The target is 4-hydroxy-tetrahydrodipicolinate synthase from Micromonospora.

Target sequence: MTARPVANLISAVPTLFDTAGEVDLAATRAAYEQLAEQPLDGVFVAGTTGEFTTLSDTERLAVCATAAEAFGPQRTYWHVGHASTRQAERLTRAAVDRGAARFAALTPHYFPATESALLDYYETVVTAAAGVPVFGYLFAARTTTVVSPALLARLVDTGLAGVKLSGVASAELTGYLGALADRDVPVYSGADSEFVEVVGLGGAGVVSGVSSALPAPFLALRDALRGGDPTAVAAARDRSLQAVAATRQGNLAHLKAVLEVRGLPASGLRAPLDPISPADRRALEADIADLL

Starting binder: MDKKEILKLLKKVKKFLKKYDEDVEFKQNSEDRYSFKGKDFSVEFMFTDEYDWANIQKDGQNYQIMMFPEYRKIFSKALFHRLKKVFK

Predicted structure:
Amino acid sequence: MTARPVANLISAVPTLFDTAGEVDLAATRAAYEQLAEQPLDGVFVAGTTGEFTTLSDTERLAVCATAAEAFGPQRTYWHVGHASTRQAERLTRAAVDRGAARFAALTPHYFPATESALLDYYETVVTAAAGVPVFGYLFAARTTTVVSPALLARLVDTGLAGVKLSGVASAELTGYLGALADRDVPVYSGADSEFVEVVGLGGAGVVSGVSSALPAPFLALRDALRGGDPTAVAAARDRSLQAVAATRQGNLAHLKAVLEVRGLPASGLRAPLDPISPADRRALEADIADLL
Amino acid sequence: MDKKEILKLLKKVKKFLKKYDEDVEFKQNSEDRYSFKGKDFSVEFMFTDEYDWANIQKDGQNYQIMMFPEYRKIFSKALFHRLKKVFK
Repeated sequence: MTARPVANLISAVPTLFDTAGEVDLAATRAAYEQLAEQPLDGVFVAGTTGEFTTLSDTERLAVCATAAEAFGPQRTYWHVGHASTRQAERLTRAAVDRGAARFAALTPHYFPATESALLDYYETVVTAAAGVPVFGYLFAARTTTVVSPALLARLVDTGLAGVKLSGVASAELTGYLGALADRDVPVYSGADSEFVEVVGLGGAGVVSGVSSALPAPFLALRDALRGGDPTAVAAARDRSLQAVAATRQGNLAHLKAVLEVRGLPASGLRAPLDPISPADRRALEADIADLL
Repeated sequence: MDKKEILKLLKKVKKFLKKYDEDVEFKQNSEDRYSFKGKDFSVEFMFTDEYDWANIQKDGQNYQIMMFPEYRKIFSKALFHRLKKVFK
């Protein structure tokens, strides 16, 4: 019997675009196949890092199916969250038809959803998932919807298999874990700079955008956490924080520049964000030289 | 964590653990290391300039709590959350 703490690394993966700005499935597949060589615990597809708000439902389904082929269906979380319950339901049903084995659904974004609307939304997505596990995905800064710990427990009771909490510092995570203490569901944090603290609090691990481009420091930290040697954990943590800093907290343009350094095709952003400057690109390349 | 805070925390931990083993043995193993040992469990601590760390060993399982300086204020809370869950 191996006695070790839970420490899971899920990578939030990007979507690659061609020079015309269309989804480049071949380049995206190449990125996913390269990452799939790493022993990740899962991948989170077409979320924030995947630029999902800029993708059609058809594009989201194609990218997620591509990821499922590269990583296997059991490691692949299809993001099916949407701005409305109707759209989330339709996308979820279409993904079930495509063989999705795991889902995540962000709360409705843009309009601050009421408690009753949120309950209806997750009940609908869980029903549409037809027995496929659904993770709730909270990100108040990106949705304007604030979910209290008490409300989260009610959302889990609609049938959620787990949750991902983005934008919640480890100091705040204790309240959410307390509210879920009797529900025996995994709780992930999107704060990959706090992996050690998340695990210490009893969280299941992190969903990390940075690890989609720089997996090695995070895998080393995960393995050190599982091994339980505090000196090894401290050293691996320092390297993971270097990766977070080098990519400016997982800035999308920086992450895509790292993929180019790894030999993958260049990709612009659909998201309305600046490309990496030449000076920032040079700094990034210097900073990541021993993190690959 | 300063020494006064460490000793205060260790008194609270001892009080908690005595509920499960009246004869729990406390030992300072080095300047930075402390341990509690019961019949079927142990709890180890390390308090350094770089981090605060604990490991709870019970029923063949290890549960680790580790907080770097910017998170030290939540170490005690995280520790007791895990203790209550492990010894429930």

Every structure and binding outcome here comes from computation, with no experiment behind it.

The first step, M66->W in the binder, is strongly disfavored by the calculation, so the starting design remains the reference, meaning the best design so far. M66, on strand 5, nestles against the target's V196, P230, V233 and A234. With tryptophan there, the binder cannot be placed reliably. A rigid double ring probably fits this nonpolar patch less well than flexible methionine.

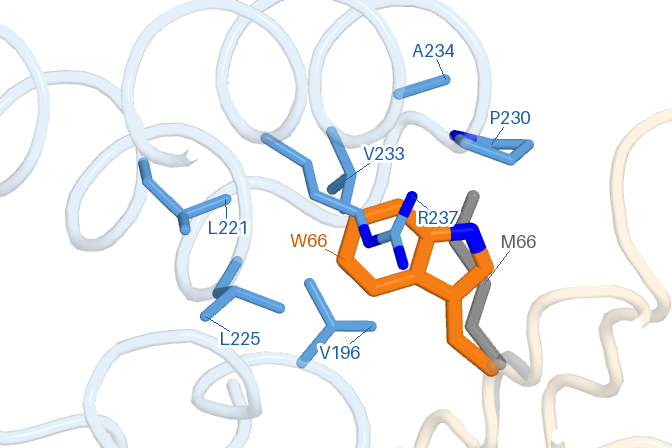
M66->W laid onto the earlier design's pose, with the old side chain gray, the new one orange and target residues, including V196, P230, V233 and A234, blue. The close-ups each come from a single predicted structure, whose polar contacts are dashed; only those that persist from model to model count as bonds in the text.

M46->V, on strand 3, is expected to give a stronger binder and becomes the reference. M46 rests on the target's P230, whereas the shorter valine has no consistent partner. Elsewhere, the binder's W53, N62 and I65 gain contacts with the target's G228, G227 and G200, respectively. Trimming the side chain may let the sheet settle closer to these glycines.

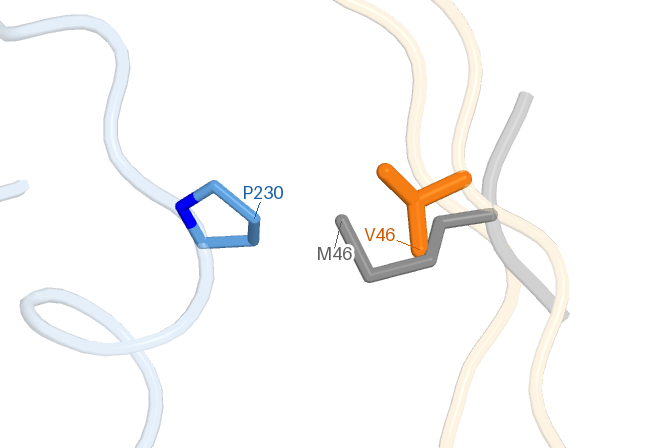
M46->V beside the target's P230.

With M66->V, a much weaker binder is expected, and the replacement is dropped. Methionine's contacts with the target's V196, P230, V233 and A234 give way to a complex too uncertain to interpret. Valine is also nonpolar, so this result and the tryptophan one suggest that length and shape matter here.

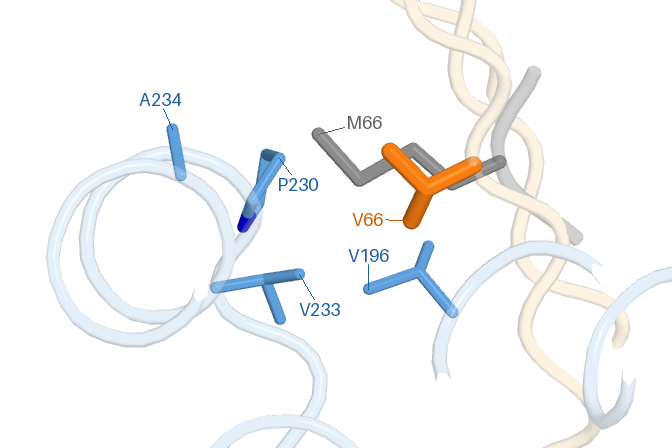
M66->V with target residues V196, P230, V233 and A234.

The next step is W53->F, on strand 4, which the calculation heavily disfavors. Tryptophan covers the target's G228 and P230, while phenylalanine reaches only P230. The binder's Q64 gains a contact with the target's L225, but in this setting that apparently does not make up for the smaller ring. The reference keeps W53.

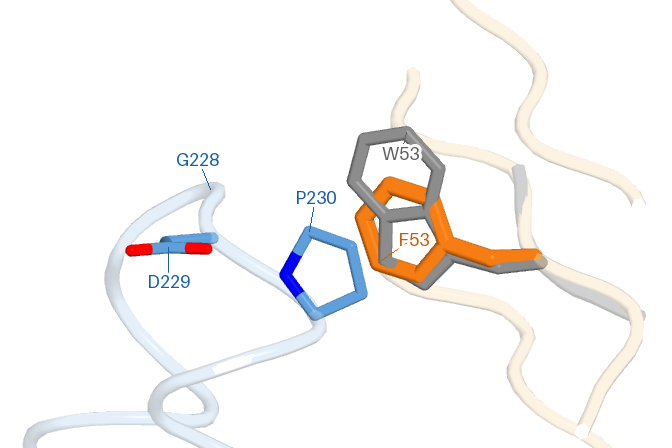
W53->F next to the target's G228, D229 and P230.

Made together, N62->Q, M66->L and Y71->L are strongly disfavored by the calculation, and none is kept. In the reference, N62 on strand 5 touches the target's G227, and M66 fills its nonpolar patch. The binder's loop residue Y71 lies against the target's S170 and E197 and hydrogen-bonds to E194, which a leucine side chain cannot do. The variant has no dependable placement. That echoes the other M66 replacements, though any of the three could contribute.

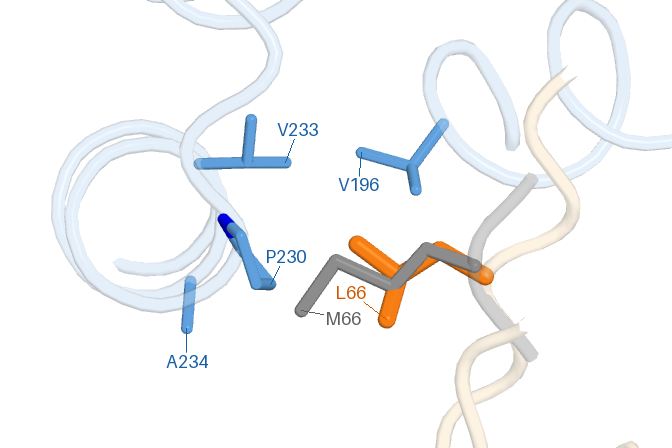
M66->L among target residues V196, P230, V233 and A234.

Q64->V, on strand 5, is favored by the calculation and joins V46 in the reference. Glutamine hydrogen-bonds to the target backbone at A224, L225 and G227 and touches G228. Valine gives up those bonds and sits against L225 and G228, while the binder's W53 and N62 form new hydrogen bonds to the target backbone at G228 and G227, respectively. A compact nonpolar residue seems to suit this spot when its neighbors can satisfy the backbone.

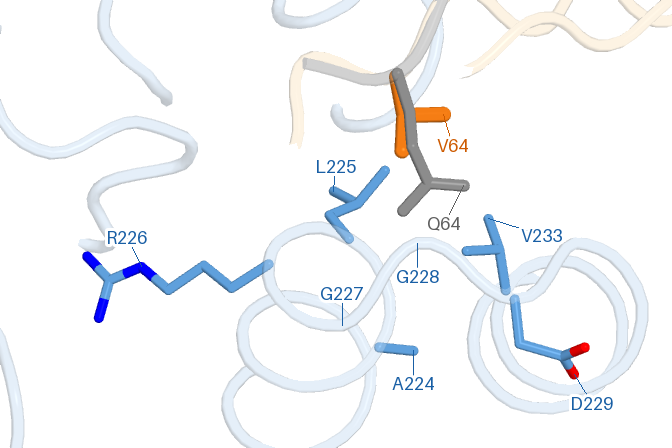
Q64->V with the target's A224 to D229 and V233.

The following step combines W53->F, R82->Q and K85->Q, and the result is expected to be a stronger binder. All three enter the reference. F53 stays on the target's P230 but loses the hydrogen bond to G228. On binder helix 2, Q82 preserves arginine's bond to the target backbone at V199 without touching G202, and Q85 grazes the target's A181, where lysine had no lasting contact. The binder's K77 also gains the target's T174, while its Y71 loses packing against the target's E194.

These contacts do not clearly explain the gain, and no single replacement can be credited. W53->F was strongly disfavored alone, so either V64 changes what position 53 needs or the helix replacements offset the cost.

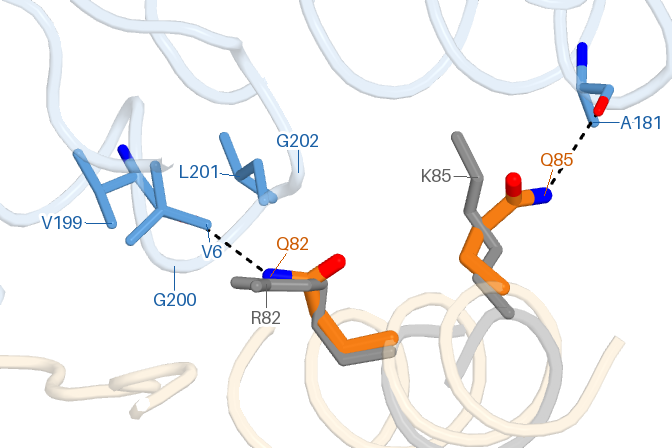
R82->Q and K85->Q with target residues including A181, V199 and G202.

F53->W, N62->I and Y71->F together are expected to make a far weaker binder, and the reference stands. N62 had hydrogen-bonded to the target backbone at R226, whereas isoleucine only brushes the target's P5, V6 and R226. F71, lacking the hydroxyl, leaves the target's S170, E194 and E197 for T174 and L201. W53 moves from the target's P230 to R226, G227 and G228 and bonds to the L225 backbone. The binder's Q61 also loses its bond to the target's R4. The binder seems to shift, perhaps because two polar anchors are removed at once.

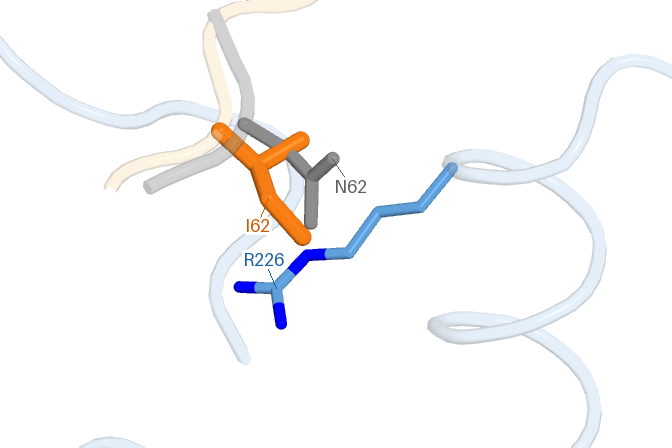
N62->I near the target's R226, with the old binder laid onto the new pose.

H81->F, on helix 2, is neither favored nor disfavored by the calculation and is not adopted. Both rings lie against the target's L177. Phenylalanine also reaches the target's A181, but the added nonpolar contact brings no evident benefit.

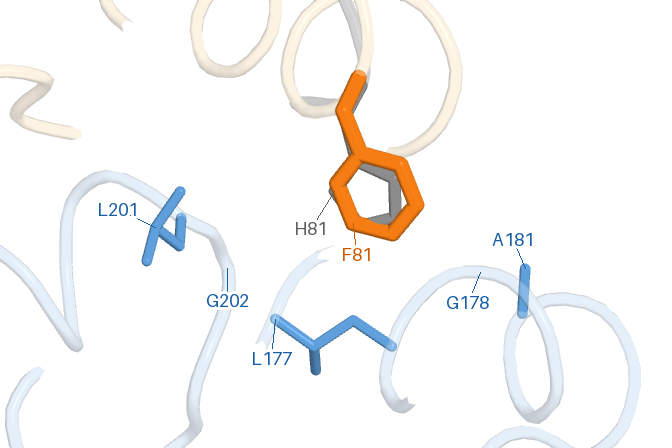
H81->F with target residues including L177, G178 and A181.

Combining M67->F, K77->I and H81->F leaves expected binding about level, so the reference is unchanged. On strand 5, F67 meets the same target residues as methionine: E197, G200 and L201. I77 only skims the target's T174, where lysine made fuller contact, and F81 again adds the target's A181. The binder's Q82 gains a bond to the target backbone at G200, while I74 loses the target's L201. Small gains and losses may cancel.

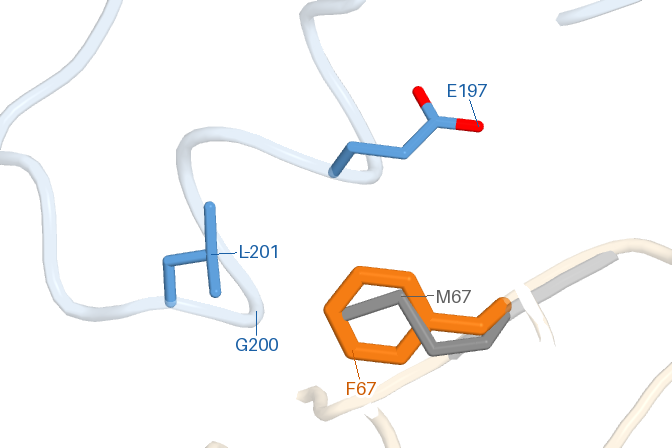
M67->F against the target's E197, G200 and L201.

D49->P makes no appreciable difference to the calculation and is left out. Neither residue at this binder loop position holds a contact with the target, which may be why losing the charge and stiffening the backbone matter so little.

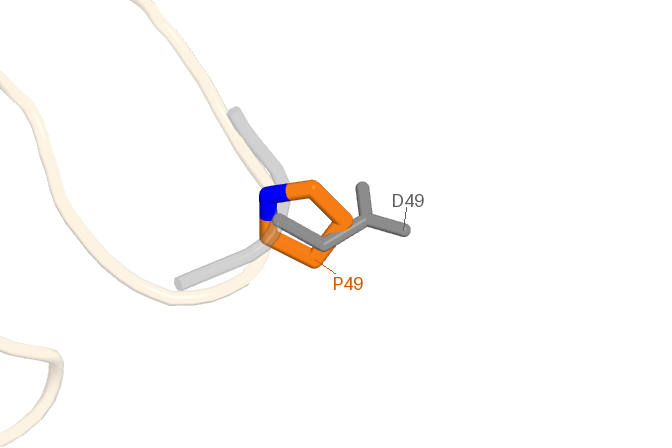
D49->P, with no target residue near enough to be drawn.

With I65->V, on strand 5, predicted binding stays much the same, and the reference retains isoleucine. Both branched side chains rest on the target's G200, so the extra carbon appears dispensable.

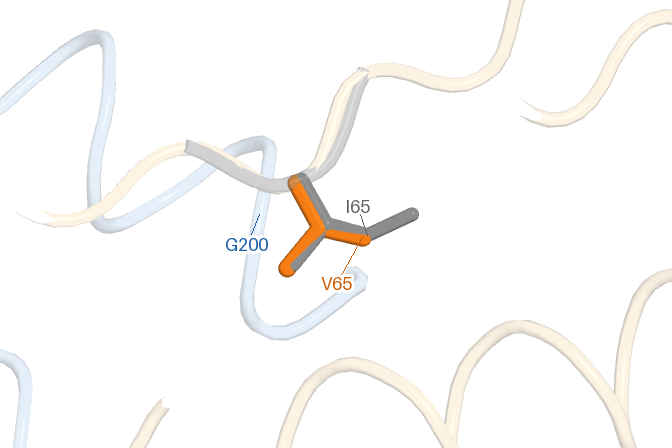
I65->V beside the target's G200.

The calculation is indifferent to V46->T, and valine stays. The two residues are similar in shape and each only grazes the target's P230, so threonine's hydroxyl probably has little to gain or disturb.

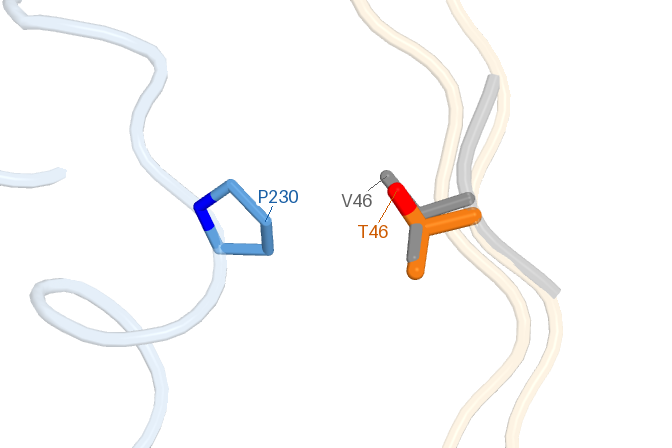
V46->T near the target's P230.

A step joining I65->L, F68->L and A78->G is sharply disfavored by the calculation and discarded. L65 still meets the target's G200. The binder's loop residue F68 spans the target's A234 and R237, but leucine keeps only R237. On helix 2, A78 sits against the target's L201, whereas glycine hardly reaches G200 and L201. The binder's Y71 also loses the target's S170. Thinner packing and glycine's tendency to loosen helices are plausible causes, though the three effects cannot be separated.

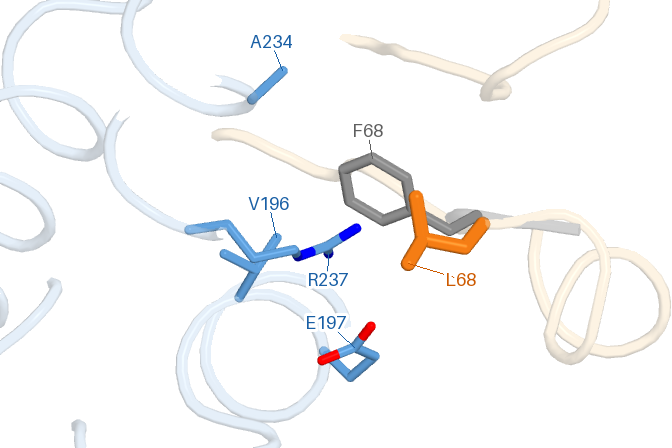
F68->L with target residues V196, E197, A234 and R237.

H81->K is expected to bind about as well as the reference and is not carried forward. Histidine's packing against the target's L177 becomes a set of glancing contacts with T174, L177, G178 and L201. Together with the phenylalanine result, this suggests a tolerant position.

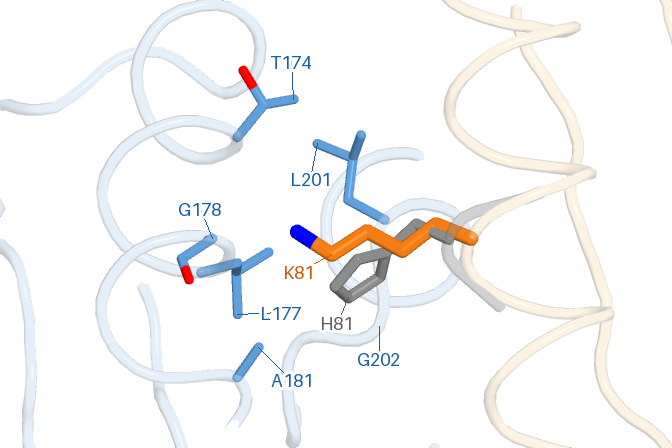
H81->K with target residues including T174, L177, G178 and L201.

The best design overall carries M46->V, W53->F, Q64->V, R82->Q and K85->Q. It is expected to be a much stronger binder than the start, and its interface is predicted with confidence.

Final binder: MDKKEILKLLKKVKKFLKKYDEDVEFKQNSEDRYSFKGKDFSVEFVFTDEYDFANIQKDGQNYVIMMFPEYRKIFSKALFHQLKQVFK

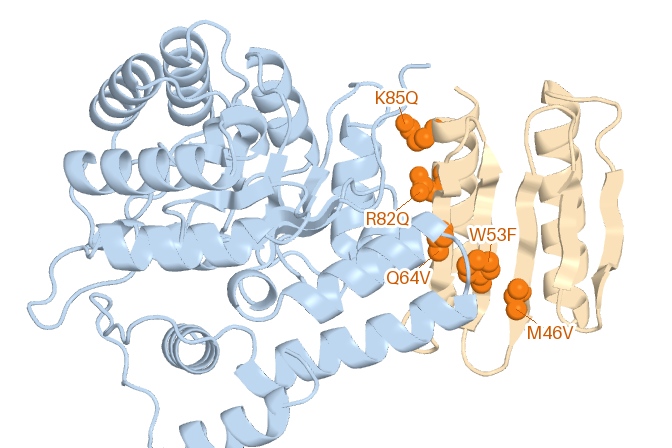
The whole final complex, with the target pale blue, the binder pale orange and side chains that differ from the start as orange spheres.

Against this target, the predictions favor an interface built around binder strand 5. Its clearest preference is for methionine at 66, on the target's V196, P230, V233 and A234. They also favor compact valine at binder position 64, against the target's L225, and a short side chain at 46, either valine or threonine. Binder position 53 lays an aromatic ring on the target's P230, though the better choice of ring may depend on its neighbors.

Polar binder residues surround this core: N62 bonds to the target backbone at R226, Q61 at R4 and Q82 at V199, while Y71 bonds to the target's E194. The binder's F68 covers the target's A234 and R237, and its A78 meets the target's L201. Support for these positions comes only from modelled contacts and combined replacements.

The predictions argue against a bulky or short residue at binder position 66, against removing the hydrogen-bonding groups at 62 and 71 together, and against combinations that shrink both 68 and 78. They tolerate proline at 49, valine at 65 and phenylalanine or lysine at 81, with no expected gain.